The starting design is a minibinder of 86 residues, set against a polyhydroxyalkanoic acid system family protein from a Planctomycetales bacterium.

The target sequence: MQPISIDIHHSLGKEEARRRIDAGFDKIRQQLVGGLGIMFKLDHKWNADRLELQGSGLGQRLQGYIDVFADRVTIQLELPALLAAAADAIADKVKRQSQVLLEDRNK

The starting binder sequence: NEEEEEEEEEEEEEAERLEKVVIRIGRIFFVLMIVAAIGTQIVRRIFREAGEEGAEEARRRAKRVMKRMVERAFEALDELDEAEDN

Predicted structure:
Amino acid sequence: MQPISIDIHHSLGKEEARRRIDAGFDKIRQQLVGGLGIMFKLDHKWNADRLELQGSGLGQRLQGYIDVFADRVTIQLELPALLAAAADAIADKVKRQSQVLLEDRNK
Amino acid sequence: NEEEEEEEEEEEEEAERLEKVVIRIGRIFFVLMIVAAIGTQIVRRIFREAGEEGAEEARRRAKRVMKRMVERAFEALDELDEAEDN
């Protein structure tokens, strides 16, 4: 497995950041209820300030973690070996998603 | 107090951006599961067709196919994200 680690900075404090992360995950689950969501399972649970993520379906498993701090959030994704050839592209995609939103609003 | 209201609006906008980033990263995670599932079948076929003599070339082809599949999946996500932002 090839881990990917990304930091997202914020100034919300730990409690508000956890609340927003939890809300975002609930929206993802609701968007995935139909369609392909039947064939794949995405589970999450909080362990203190860490959100543990597990995805499974069709013989594949992905795991990830989100650690919440007062001034940042750290996201770690563990990729299946099959995706290792694309690990750089995956890391770039996740990084661009966080940077595009921040750059569009910051000046 | 108007200065306090401005600070609350800035905090709410930052919180909304964090929530949006989490949603987009979650979609990437889900799409990667789909790509891995489909890619497993394609890679098995590549190695089955190559036999023992072609294993090194089959490995290089499998890597190129997986990279292209991920790139195409991400292009589809970009189009979806743009539609929701407008």

Everything we call binding here comes from a prediction, with structures and outcomes alike computed rather than measured. The binder's first helix makes most of the contacts, lying along a largely hydrophobic site formed by the target's helices, strands and loops. Its second helix rests against the target's helical stretch from Leu82 to Lys93. Each trial makes one change to the running best, which for now is this starting design.

We begin with E14P. Once this variant is considered, binding is expected to stay level with the running best. The binder's Glu14, in the first helix, lies against the target's His10, Ser11 and Leu12 and hydrogen-bonds to Ser11. Proline cannot make those bonds and only grazes Leu12, so this loop contact appears to contribute little.

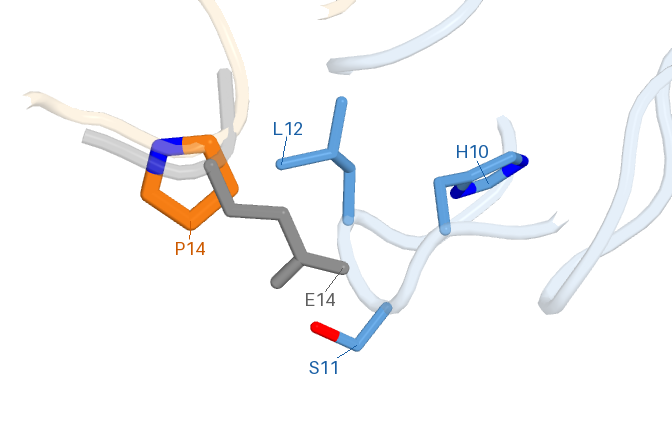
E14P beside the target's His10, Ser11 and Leu12, with the old side chain gray, the new one orange and target residues blue. Here and below, any dashes link polar atoms that lie close in one sampled model; the text goes by what most predictions agree on, which may be fewer bonds.

The next entry is R24Y, for which the prediction is no change from the running best. Arg24, further along the same binder helix, hydrogen-bonds to the target's Gln97 and leans on Gln97 and Leu101. Tyrosine keeps the packing without the bond, which suggests the bond is dispensable.

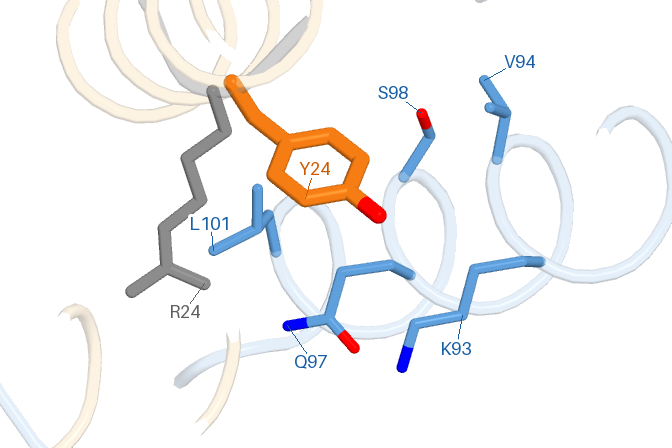
R24Y with the target's Gln97 and Leu101.

The E14T variant is predicted to keep the affinity of the running best. Threonine is shorter than glutamate and touches only the target's Leu12. As with proline, the hydrogen bonds to Ser11 go at no evident cost.

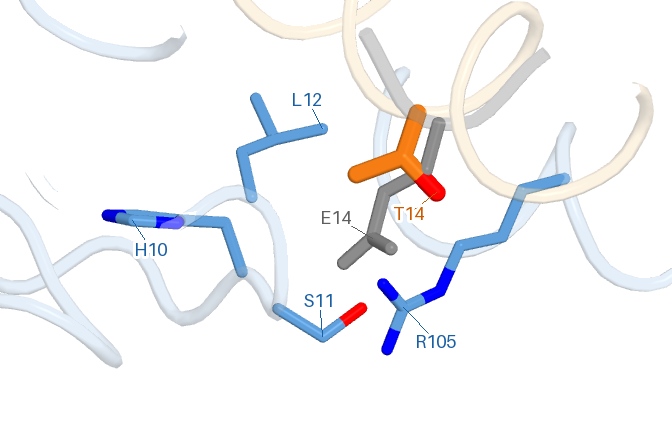
E14T beside the target's His10, Ser11 and Leu12.

Now take E10A, where the computed verdict is neutral. Neither glutamate nor alanine at this early position in the binder's first helix makes lasting contact with the target, so there is little at the interface to disturb.

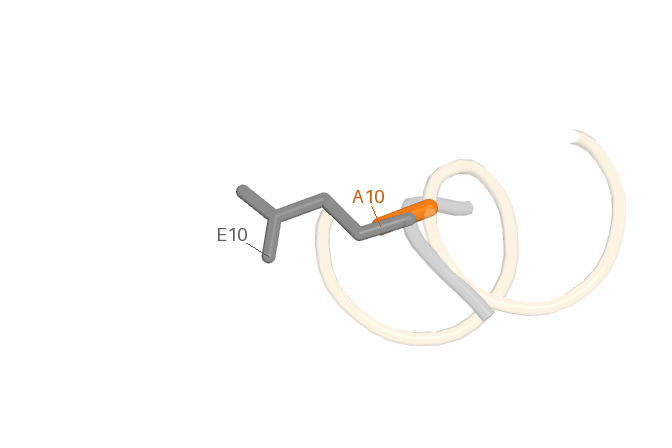
E10A, with no target residue near enough to be drawn.

The R24E variant brings no predicted gain and no loss. Reversing the charge at this binder position gives up the target's Gln97 and leaves only the contact with Leu101. Positive, aromatic and negative side chains all fare alike here.

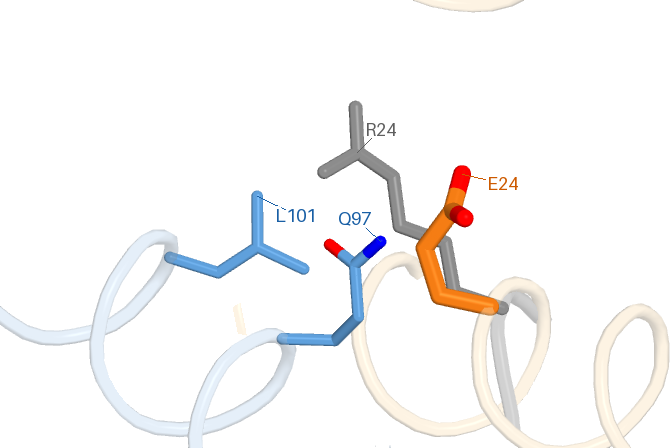
R24E with the target's Gln97 and Leu101.

With E19Q, binding is expected to stay level with the running best. Glu19, in the binder's first helix, forms salt bridges with the target's Arg20 and Lys27. Neutral glutamine replaces them with a hydrogen bond to Arg20 and still rests against that residue, so the charge seems optional.

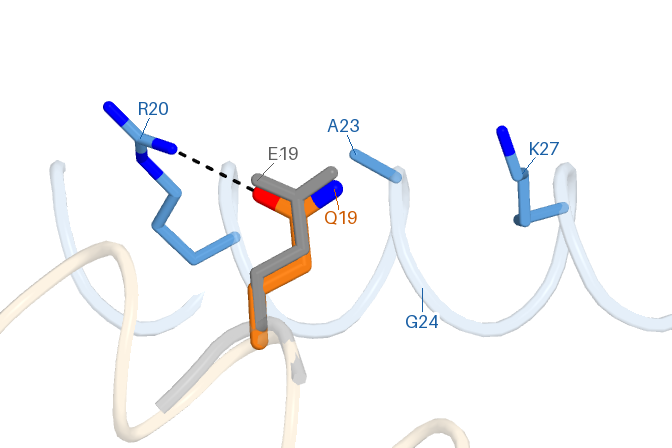
E19Q near the target's Arg20 and Lys27.

Our next entry, E12D, is modelled as no change from the running best. The binder's Glu12 pairs with the target's Arg20 but also sits near the like charge of its Glu16. Aspartate, one carbon shorter, hardly reaches Arg20 and escapes Glu16. An attraction and a repulsion disappear together and may roughly cancel.

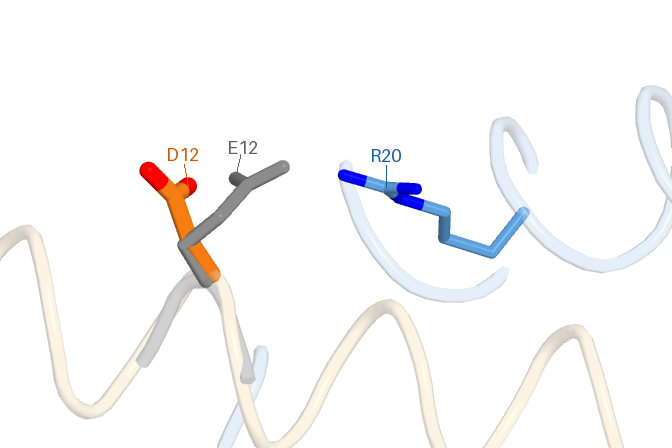
E12D with the target's Arg20.

The E19F variant should, by prediction, keep the affinity of the running best. Phenylalanine gives up both salt bridges and settles on the target's Ala23 and Gly24, while the binder's Glu16 takes up a salt bridge with Arg20. Those new contacts may compensate, although glutamine has already suggested that the original charge matters little.

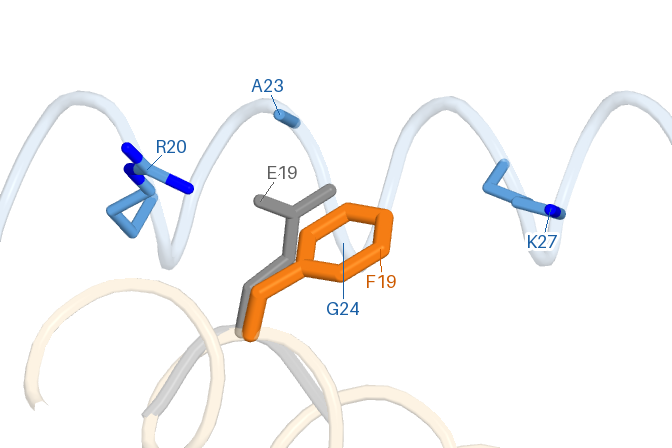
E19F with the target's Arg20, Ala23, Gly24 and Lys27.

For E14Q, the computed verdict is neutral. Glutamine retains the hydrogen bonds to the target's Ser11, including the one to its backbone, and still touches Leu12. Keeping these bonds and losing them come out about the same, so the starting design remains the running best.

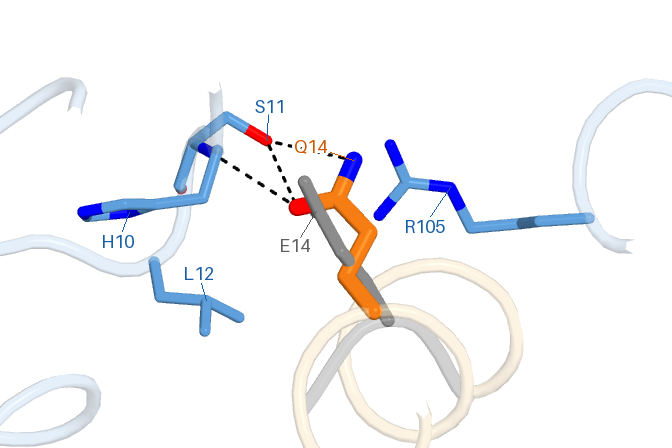
E14Q beside the target's His10, Ser11 and Leu12.

The A36Q variant is predicted to bind the target better, and we keep it. Ala36, toward the far end of the binder's first helix, touches only the target's Gln60. Glutamine reaches further, hydrogen-bonding to the backbone of Arg61 and resting on Pro80. A longer side chain with a polar tip plausibly suits this spot, where the edge of a strand offers a bonding partner. The gain comes even though the binder's Thr40 loses its own hydrogen bond to Gln60.

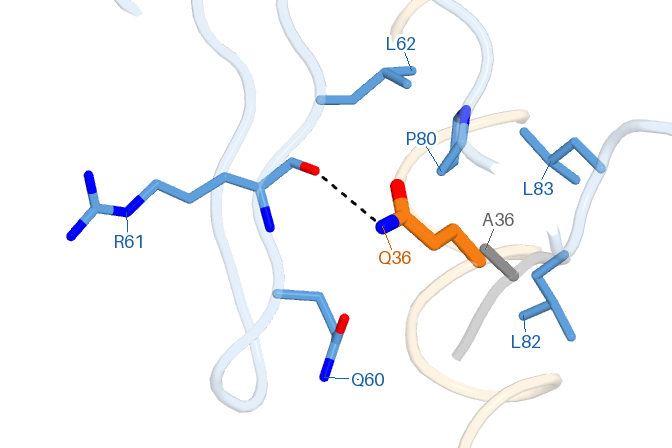
A36Q among the target's Gln60, Arg61, Pro80 and Leu83.

Once R27Y is added, binding is expected to decrease relative to the running best. Arg27, midway along the binder's first helix, hydrogen-bonds to the target's Gln31, and so does tyrosine. A few contacts slip elsewhere, including that of the binder's Arg24 with the target's Leu101, but they do not clearly explain the loss. Arginine stays.

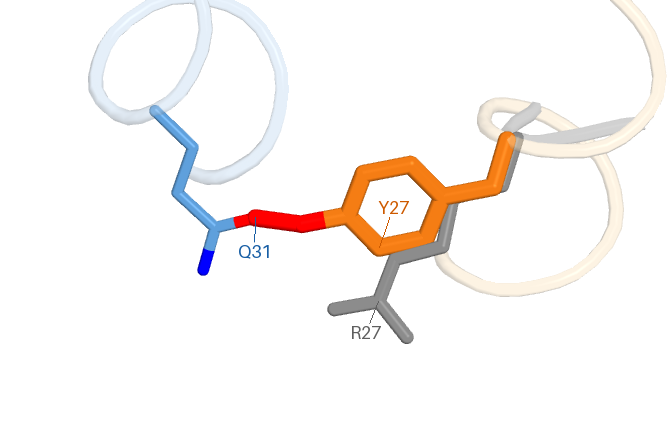
R27Y with the target's Gln31.

The next entry is L18F, a predicted improvement on the running best. Leu18, in the binder's first helix, touches the target's Leu12 and Ala17. Phenylalanine keeps both and extends to His10, Arg20, Ile21 and Val73, spanning loop, helix and strand. The likely reason is that the larger ring fills a mostly hydrophobic pocket that leucine leaves partly empty. We carry A36Q+L18F forward.

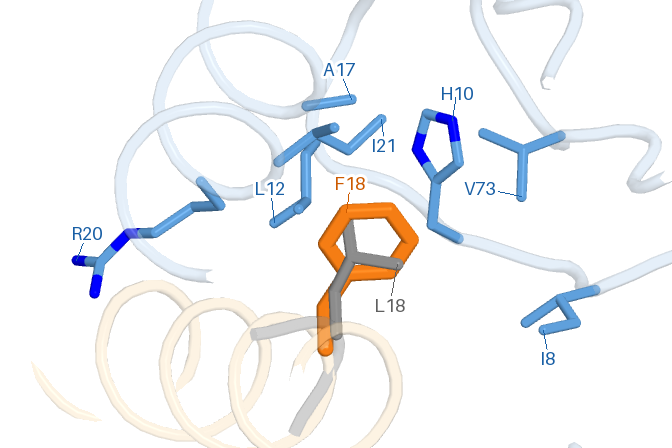
L18F among the target's His10, Leu12, Ala17, Arg20, Ile21 and Val73.

The F29H variant is predicted to keep the affinity of the running best. Phe29, in the binder's first helix, lies across the target's strands, touching Leu42, Leu53, Gln54, Gly55, Leu62, Gln63 and Leu77. Histidine's smaller ring holds on to Leu53, Leu62 and Leu77 and adds a hydrogen bond to the backbone of Leu62. That bond may make up for the lost packing. With no gain, we retain phenylalanine.

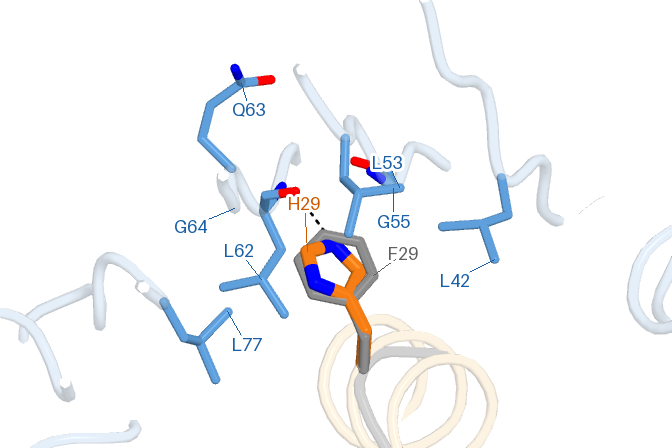
F29H against the target's Leu42, Leu53, Leu62 and Leu77.

Now V22I, and the computed verdict is neutral. Val22, in the binder's first helix, nestles against the target's Ile21 and Phe25, and isoleucine meets the same residues. Both side chains are branched and hydrophobic, and the extra carbon finds no new partner.

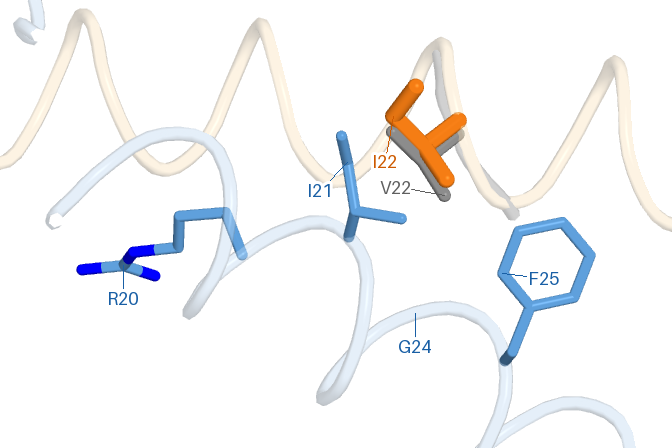
V22I with the target's Ile21 and Phe25.

The F29L variant is predicted to bind the target worse, and we drop it. Leucine reaches only the target's Leu62 and Leu77, and the binder's Ile25 also loses touch with the target's Ile75. Hydrophobicity alone seems insufficient here. Leucine has neither the broad, flat face of phenylalanine nor the ring and backbone hydrogen bond that histidine offers.

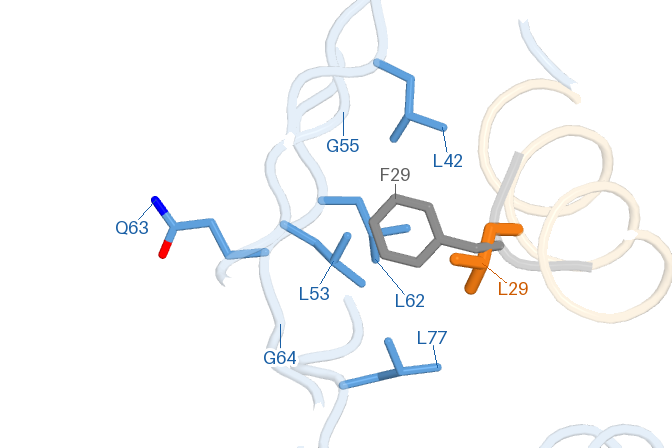
F29L against the target's Leu42, Leu53, Leu62 and Leu77.

With M33L, binding is expected to increase relative to the running best. Met33, one helical turn past the binder's Phe29, rests on the target's Gly55, Ser56, Gln60, Arg61 and Leu62. Leucine keeps all of these and adds Phe40, while the binder's Phe30 picks up the target's Leu36. A branched, less flexible side chain may fit this surface more snugly. The running best becomes A36Q+L18F+M33L.

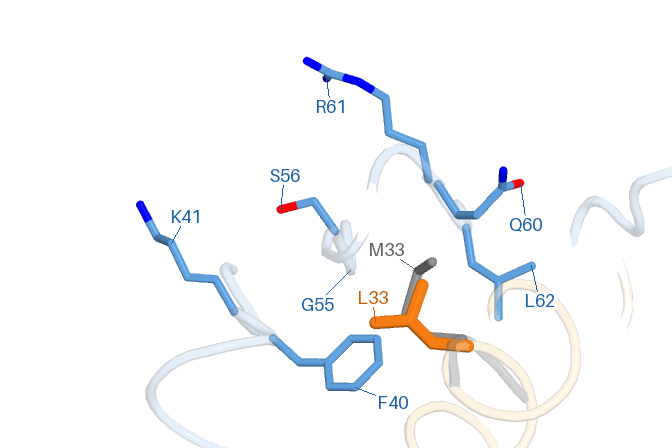
M33L among the target's Phe40, Gly55, Ser56, Gln60, Arg61 and Leu62.

The next entry, F74G, is a large predicted regression from the running best. Phe74, in the binder's second helix, covers the target's Ile90 and Lys93. Glycine has no side chain and scarcely meets Lys93, and a new hydrogen bond from the binder's Asp81 to the target's Gln97 does not rescue it. Losing the hydrophobic cover probably hurts, and glycine may also loosen the helix, but this trial cannot separate those effects. We leave phenylalanine in place.

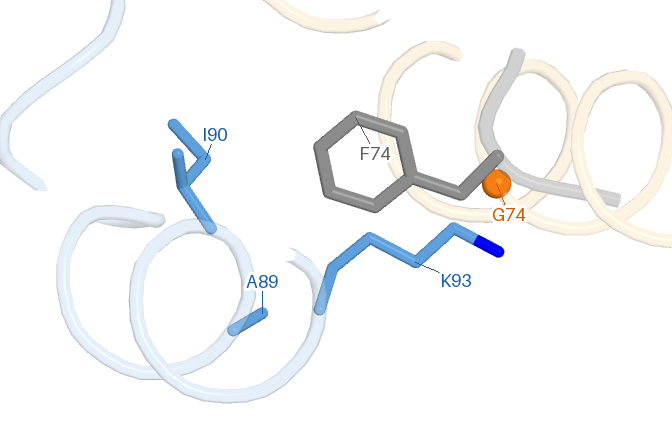
F74G with the target's Ala89, Ile90 and Lys93.

The K67R variant is predicted to keep the affinity of the running best. Lys67, also in the binder's second helix, lies on the target's Ala85 and Ala86. Arginine trades that packing for a hydrogen bond to the backbone of Ala85 and a salt bridge with Asp88. Such polar contacts compete with water, which may be why they bring no net gain. Lysine stays.

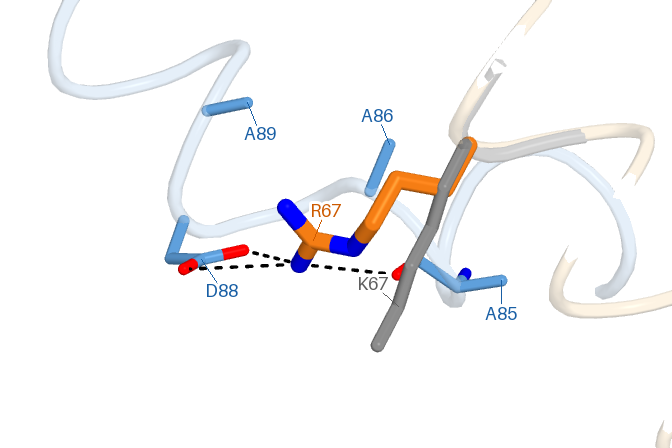
K67R with the target's Ala85, Ala86 and Asp88.

The best design overall is therefore A36Q+L18F+M33L. It is predicted to bind far better than the starting design, and its interface is modelled with confidence.

The final binder sequence: NEEEEEEEEEEEEEAERFEKVVIRIGRIFFVLLIVQAIGTQIVRRIFREAGEEGAEEARRRAKRVMKRMVERAFEALDELDEAEDN

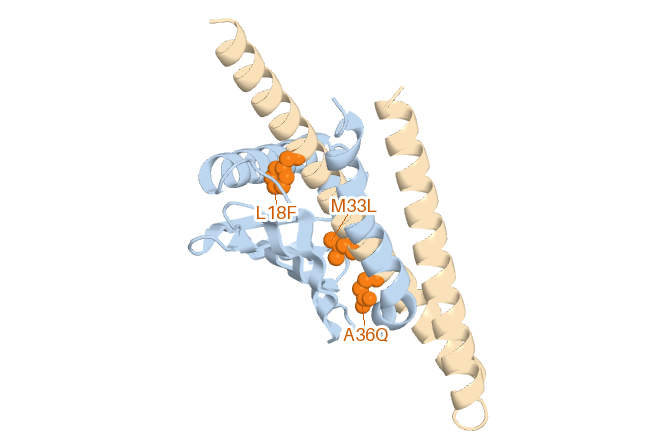
The whole final complex, with the target pale blue, the binder pale orange and the side chains changed from the start as orange spheres.

So what does this target want from a binder? The predictions favor well-fitted hydrophobic packing along the first helix. That means phenylalanine at binder position 18, in the pocket by the target's Leu12, Ile21 and Val73, and leucine at 33, beside the target's Phe40 and Leu62. Binder position 29 does best with a ring against the target's strands, either phenylalanine or a histidine that can bond to the backbone. At 36 they favor glutamine, whose partner in the final model is the target's Gln60 rather than Arg61, so its reach and polar tip may matter more than any one bond. They also favor keeping the binder's Arg27 by the target's Gln31, and its Phe74 over the target's Ile90 and Lys93.

The changes to avoid, on these predictions, are tyrosine at binder position 27, leucine at 29 and, above all, glycine at 74. Binder positions 10, 12, 14, 19, 22, 24 and 67 tolerate the substitutions tried, and rearranging salt bridges and hydrogen bonds among them brings no expected gain in affinity.